# Recognition of a Euplotes protease-family protein by a helical minibinder

The starting design was a 70-residue helical minibinder set against a ubiquitin-like protease family domain-containing protein from Euplotes crassus. All structures and outcomes here are model predictions, which experiments might not bear out.

Target: MWVTDQVINFFYEYLNEYFQEGDKIKFLDPACVALMYHMTEIESLFEVFMPLKLDKADVIFCPINDNQSPFKTGGTHWALLVYLKATDSFHYFDSAGGEISNRRSVASKLRALISRRKESYFMKELSSEVETFRPGPRQENSYDCGLFVMATTLYLVSMYKANRRRLKSIDNFELIQHVNQDEVGEMRQYIRDLIFDVCCISDKYTLNKVF

Starting design: MSSEELAEKLYEYVRNGGTSLWEFVKEEAEELGISPEEVLKMLGQFFVEFEESGKSPERSLEIAHIIFLQ

The predicted pose of the binder on its target:
Amino acid sequence: MWVTDQVINFFYEYLNEYFQEGDKIKFLDPACVALMYHMTEIESLFEVFMPLKLDKADVIFCPINDNQSPFKTGGTHWALLVYLKATDSFHYFDSAGGEISNRRSVASKLRALISRRKESYFMKELSSEVETFRPGPRQENSYDCGLFVMATTLYLVSMYKANRRRLKSIDNFELIQHVNQDEVGEMRQYIRDLIFDVCCISDKYTLNKVF
Amino acid sequence: MSSEELAEKLYEYVRNGGTSLWEFVKEEAEELGISPEEVLKMLGQFFVEFEESGKSPERSLEIAHIIFLQ
Repeated sequence: MWVTDQVINFFYEYLNEYFQEGDKIKFLDPACVALMYHMTEIESLFEVFMPLKLDKADVIFCPINDNQSPFKTGGTHWALLVYLKATDSFHYFDSAGGEISNRRSVASKLRALISRRKESYFMKELSSEVETFRPGPRQENSYDCGLFVMATTLYLVSMYKANRRRLKSIDNFELIQHVNQDEVGEMRQYIRDLIFDVCCISDKYTLNKVF
Repeated sequence: MSSEELAEKLYEYVRNGGTSLWEFVKEEAEELGISPEEVLKMLGQFFVEFEESGKSPERSLEIAHIIFLQ
């Protein structure tokens, strides 16, 4: 039942193809985010990740995983970090109500890449402060956090498009009306169908291993 | 060893029940005689290049198929 990083990245690639916003929206591969977290040298960070052109983005969607934890019986926790250029701010969405510790380190690294200035990485953490989005979408089980990441991403990119390619503020009430346990339950089947249709996976057993 | 080959080893590690990216990185660094940071760079270069190549949803699941799907 737990969503893997590969499903999130599949959906992110699908959204990128669907919305066609090019460099204006970055849907980061969870694998890139995990590697970014573990890199300790700013030179490595720039060498590897500058080609992503994060400085050109109006919105960056960054799936956060607690990669430091051993795999637990019952799965892995996902949350979403979002950068909004219009307010130059990071917003953190955690449907389990917690705060994954690596979110701040990732945000600091993203800010350095966005600014294209290695010096900004060593400045006070105040410039990388992450605001936990509250109240926000909340899961009612232990295993749907990945679906909440994807649903929140879909809602926010849709709002960016609807607002003539601008996302300055996020209405808590409207977000929760569109991203909640009922809507996320329907989204699980939608994503399974999408994977089946796009990738021609005919084996129900294989799809169940992914979801 | 290429960054692609290293990424394939990571996928196999995960498929075999591996749960720690950092432990994988440390083990590979020791085996290859390079620093953990260099292993991270090789993996990062693979995933960034994969993303830049104009990858599609099908290509993402090709990577997953190598490790998690038959």

Binder helices 2 and 3 lay along the target's A31 to L52 stretch, mixing nonpolar packing with polar contacts from binder E37 and K41. Helix 4 faced a second patch, around target F10, E13 and C199. Each trial altered the working design, the best found up to that point.

## L40->I

Binder L40 rested against target H38 and M39. The substitution was classed as strongly affinity-reducing in the prediction. No reliable binding arrangement emerged, perhaps because isoleucine branches close to the backbone and fitted this helical site poorly.

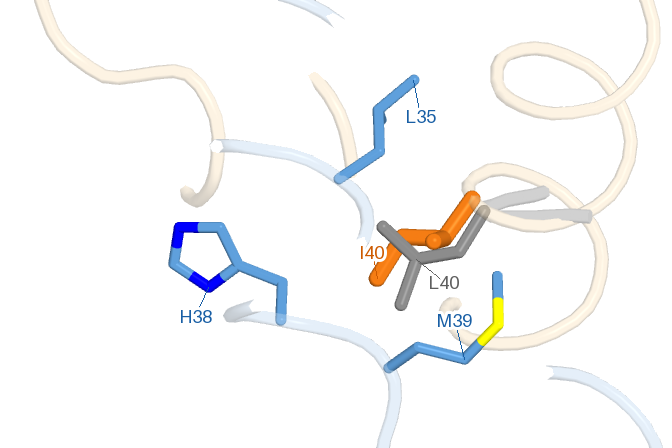
L40->I beside target L35, H38 and M39, with the old side chain gray, the new one orange and target residues blue. Throughout, dashed lines are the polar contacts of just the one model drawn; the discussion ignores those that don't recur across predictions.

## E52->V

Binder E52 only grazed target P51 and L52. The variant was predicted to be the stronger binder and became the working design. Valine settled against both residues, and their nonpolar surface probably suited it better than a carboxylate.

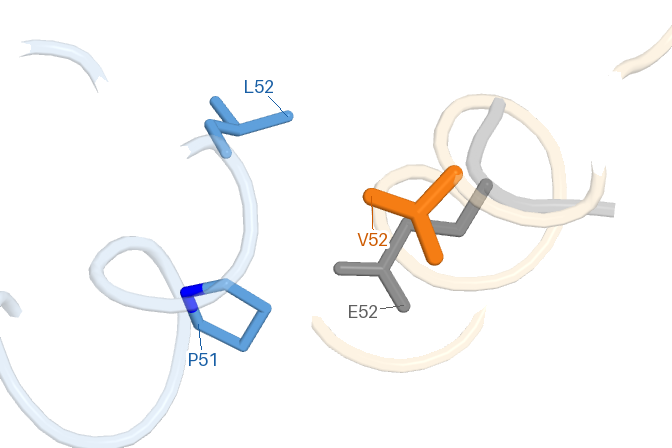
E52->V with target P51 and L52.

## L10->E, L40->Q, Q45->E and F47->V

Binder L40 met target H38 and M39, F47 covered target A31 and L35, Q45 skimmed target V48, and L10 had no lasting partner. Predicted recognition was far poorer. The complex could not be modelled with confidence. Lost nonpolar bulk may have harmed the interface or the fold, but no single cause was isolated.

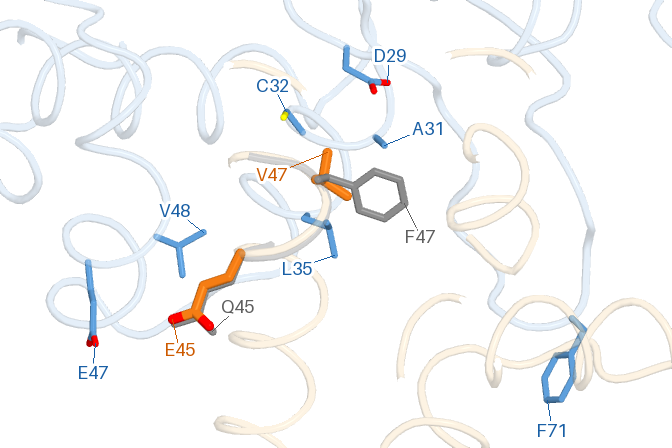
F47->V and Q45->E near target A31, C32, L35, E47 and V48.

## L21->E

Binder L21 lay on target A34, L35 and H38. The change greatly destabilized the modelled complex. Glutamate kept no stable contact, and the binder shifted, moving its W22 from target H38 to P70 and F71. This largely nonpolar patch probably disfavored a charge.

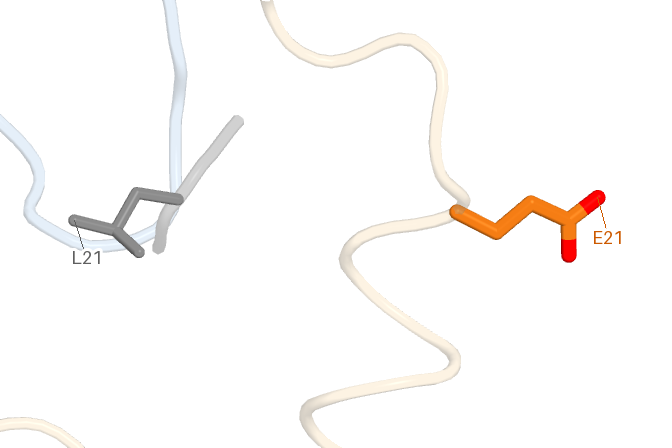
L21->E, with the old binder superposed on the new pose.

## L40->A and E51->R

Binder L40 contacted target H38 and M39, while E51 touched target L52 and lay near the like charges of target E13 and D29. The pair was predicted to be roughly affinity-neutral and was not kept. In a shifted pose, alanine retained only M39, and arginine hydrogen-bonded to target N9 and the F27 backbone. Relieved repulsion may have offset lost packing.

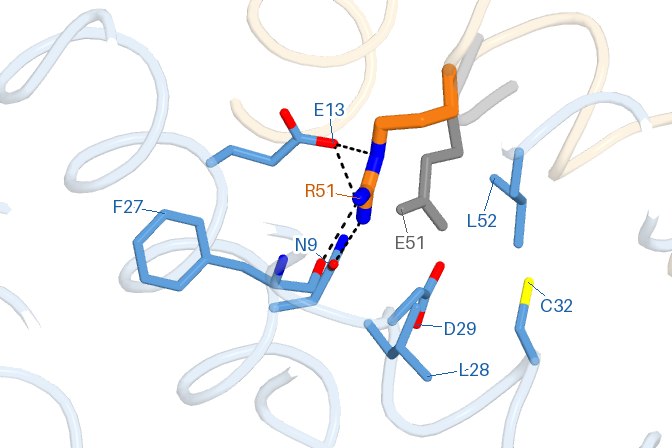
E51->R among target N9, E13, F27, D29 and L52.

## P57->F and L61->K

Binder P57 sat on target F10, Y14 and E17, and L61 on target F10, I195 and C199. This variant was computed to bind more strongly, and both changes were carried forward. The binder repositioned, with phenylalanine spanning target E13, Y14, E17 and V198, and lysine lying along V198 and C199. The broad ring plausibly covered this surface better, though its contribution was not separated from the lysine's.

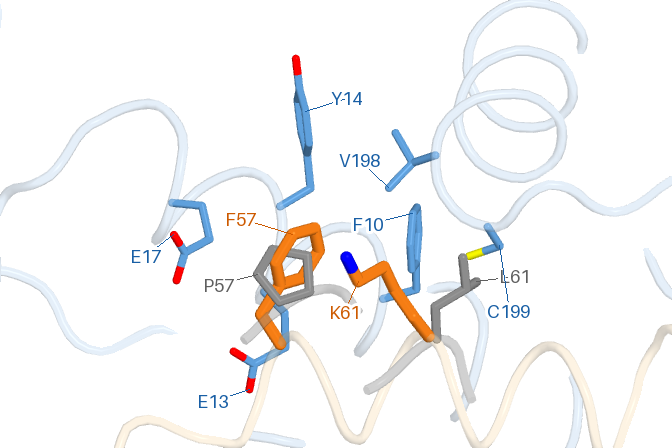
P57->F and L61->K with target F10, E13, Y14, E17, V198 and C199, the old binder superposed on the new pose.

## E37->D, L43->E, F57->L and K61->H

Binder E37 hydrogen-bonded to target T40, S44 and the backbone of T40 and E41. L43 touched target L35, while F57 and K61 held their new sites around target V198. Modelled recognition fell sharply. The pose moved, aspartate lost the hydrogen bonds, and leucine scarcely reached target E13 and E17. Shorter side chains and a charge against target L35 could all have contributed.

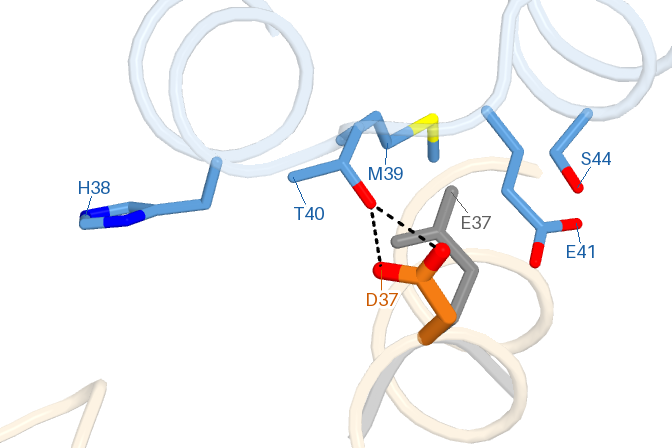
E37->D beside target M39, T40, E41 and S44.

## K41->R, F57->P, F68->Y and L69->I

Binder K41 formed a salt bridge with target E47, and F57 lay across target E13, Y14, E17 and V198. F68 met target I195, I201, L207 and V210, and L69 met I201. The set destabilized the predicted complex. As the pose shifted, arginine kept the bridge and tyrosine found target C199, T206 and L207. Proline and isoleucine made little or no contact, which may explain the decline.

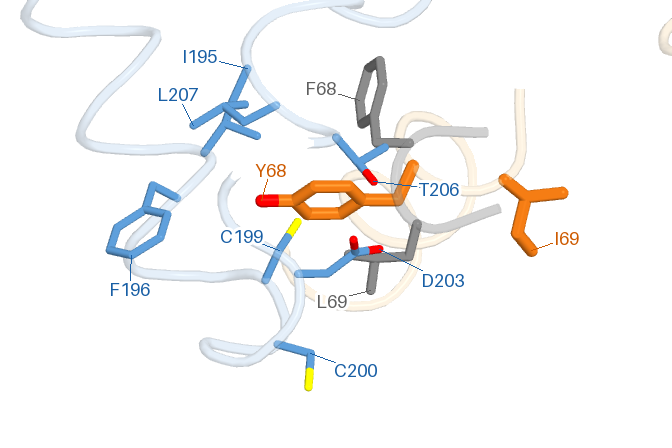
F68->Y and L69->I near target I195, C199, T206 and L207.

## V14->I, L21->I, H65->R and F68->L

Binder V14 touched target W2, L21 touched target A34 and L35, H65 hydrogen-bonded to the target C199 backbone, and F68 lay among target I195, I201, L207 and V210. The combination was predicted to enhance affinity and became the working design. I14 reached target Q6, and R65 preserved the backbone bond, but I21 and L68 touched less than their predecessors. The contacts did not clearly explain the gain.

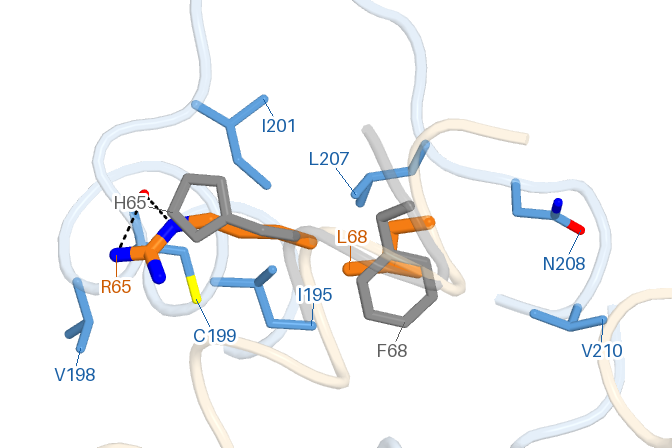
F68->L and H65->R near target I195, C199, I201, L207 and V210.

## F50->Q

Binder F50 had no persistent contact with the target. The variant was expected to bind more tightly and was adopted. Glutamine had no such contact either, so any benefit was presumably indirect, perhaps through the binder's own structure.

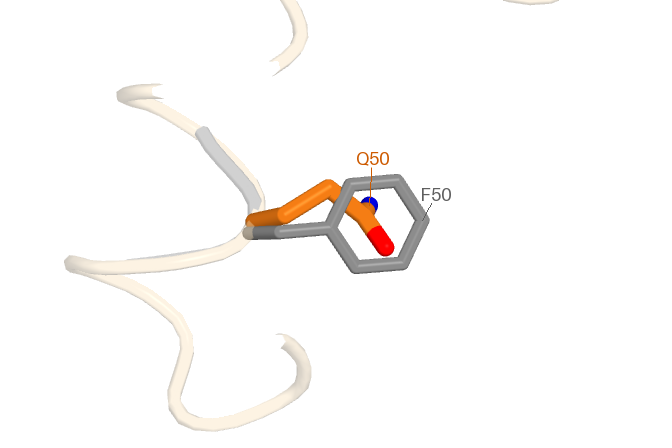
F50->Q, with no target residue near enough to draw.

## L40->I and S60->V

Binder L40 now met target L35, H38 and M39, and S60 rested on target E13. Computed recognition was much poorer. Isoleucine kept those partners and valine added target F10, but the binder shifted and its E37 lost the hydrogen bond to target S44. Both new residues branch near the backbone, which may have disturbed the helices.

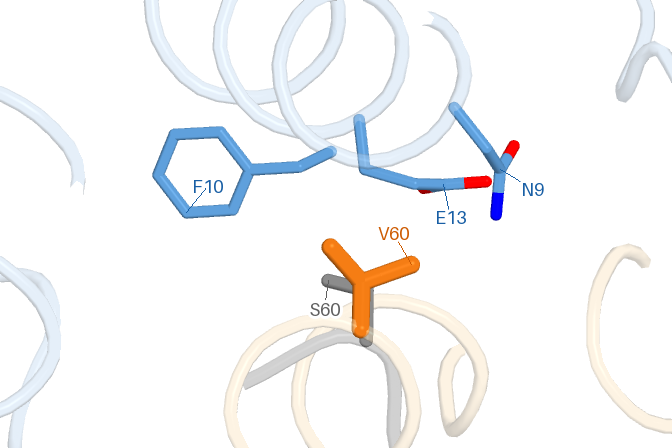
S60->V with target N9, F10 and E13.

## E37->K

Binder E37 lay against target M39, E41 and S44, hydrogen-bonding to T40, S44 and the nearby backbone. The charge reversal severely destabilized the modelled complex. Lysine formed a salt bridge with target E41 but lost the hydrogen-bond network. Accepting bonds from backbone amides and hydroxyls, which lysine cannot do, apparently mattered more than pairing charges.

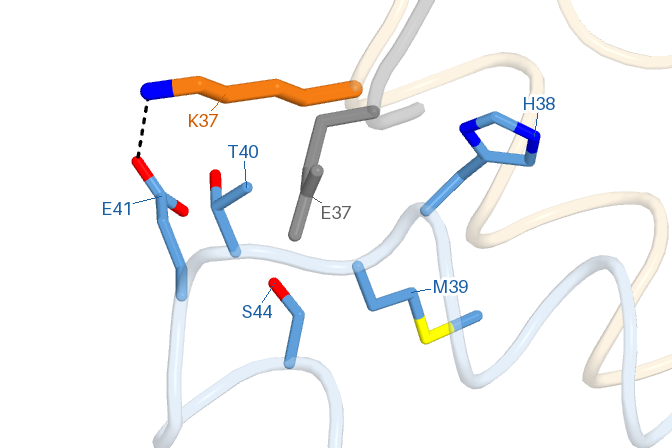
E37->K beside target M39, T40, E41 and S44.

## W22->F, E37->A, S56->R and F57->N

Binder W22 leaned on target H38, E37 held its network, S56 hydrogen-bonded to target E13, and F57 covered target E13, Y14, E17 and V198. The group was predicted to reduce affinity greatly. Arginine gained a salt bridge to target E13, and asparagine bonded to E17. However, alanine lost contact and F22 only brushed H38, losses that probably outweighed the new polar links.

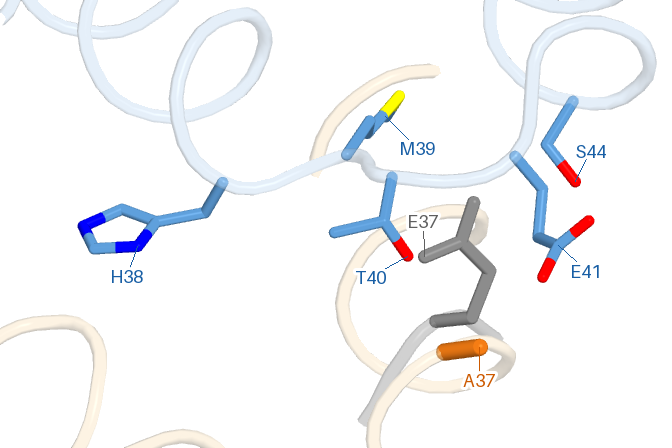
E37->A near target M39, T40, E41 and S44.

## T19->S and A64->L

Binder T19 grazed target N67, and A64 lightly touched target F10, I195 and C199. Predicted binding was about as strong as before, and the working design stood. Serine remained peripheral, while leucine packed against all of alanine's neighbors and target Q6. The site evidently had room, but the extra contact brought no clear net benefit.

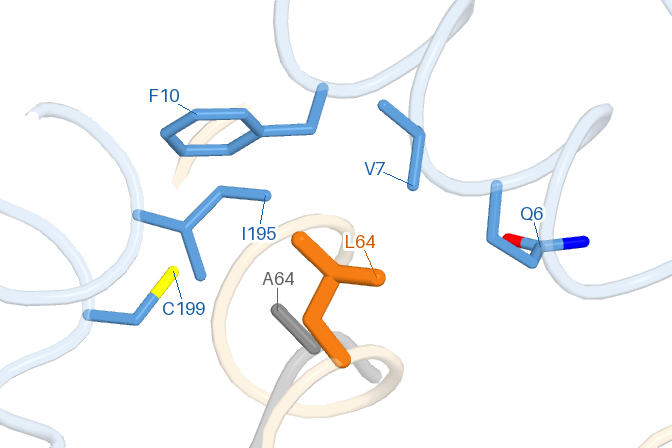
A64->L among target Q6, V7, F10, I195 and C199.

## E37->T, F57->Y, A64->R and L68->M

Binder E37 and F57 held their usual sites, and A64 hovered by target F10, I195 and C199. L68 met target Q6 and V7, its backbone bonded to that of target N208. Recognition was far poorer in the model. In a shifted pose, tyrosine stayed on target Y14, arginine reached the Q6 backbone, and methionine moved to R192 and I195. Threonine lost the glutamate's hydrogen bonds, a likely but unisolated cause.

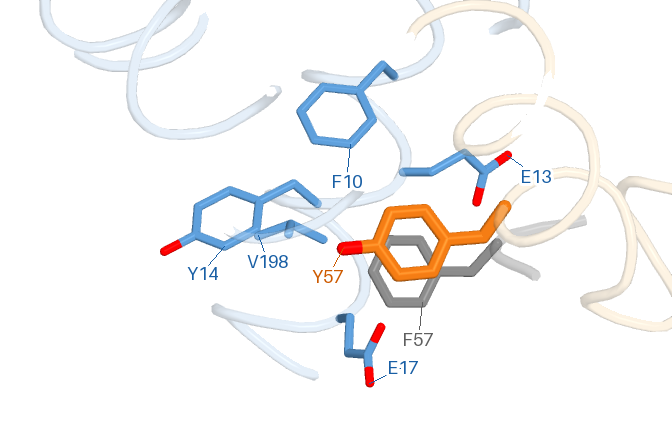
F57->Y with target F10, E13, Y14, E17 and V198.

## E51->Y and I67->L

Binder E51 touched target L52 near the like charge of target E13, and I67 skimmed target N208. The pair left the predicted stability essentially unchanged and was not kept. Tyrosine retained L52, and leucine met target Q6. The repulsion removed may have been minor.

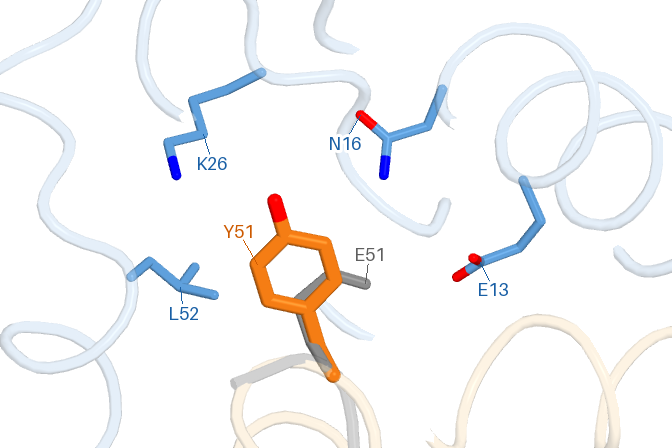
E51->Y near target E13, N16, K26 and L52.

## What the predictions favor

The best design carried V14->I, L21->I, F50->Q, E52->V, P57->F, L61->K, H65->R and F68->L. It was predicted to bind far better than the starting design, with a confidently modelled interface.

Final design: MSSEELAEKLYEYIRNGGTSIWEFVKEEAEELGISPEEVLKMLGQFFVEQEVSGKSFERSKEIARIILLQ

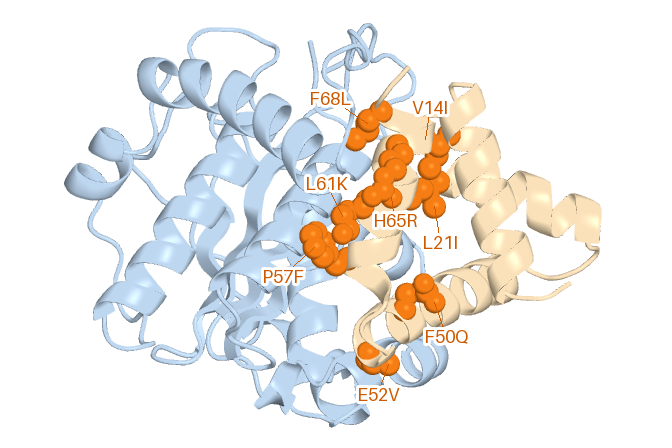
The final complex, with the target pale blue, the binder pale orange and side chains that differ from the start as orange spheres.

The predictions favored glutamate at binder position 37, hydrogen-bonded to the target's T40 to S44 segment. Every variant replacing it fared much worse, although only lysine was tried alone. They also favored nonpolar side chains at binder 21, 40, 43 and 47 around target L35, and valines at binder 48 and 52 against target P51. Binder W22 on target H38 and the K41 salt bridge to target E47 persisted throughout the working designs.

On helix 4, the favored combination placed phenylalanine at binder 57 over target Y14 and E17, with K61 and R65 along target C199. Glutamine was preferred to phenylalanine at binder 50, away from the interface.

The predictions argued against glutamate at binder 21, isoleucine at 40 and, less certainly, smaller side chains at 57. Above all, they disfavored trading the hydrogen-bond network at binder 37 for a lone salt bridge.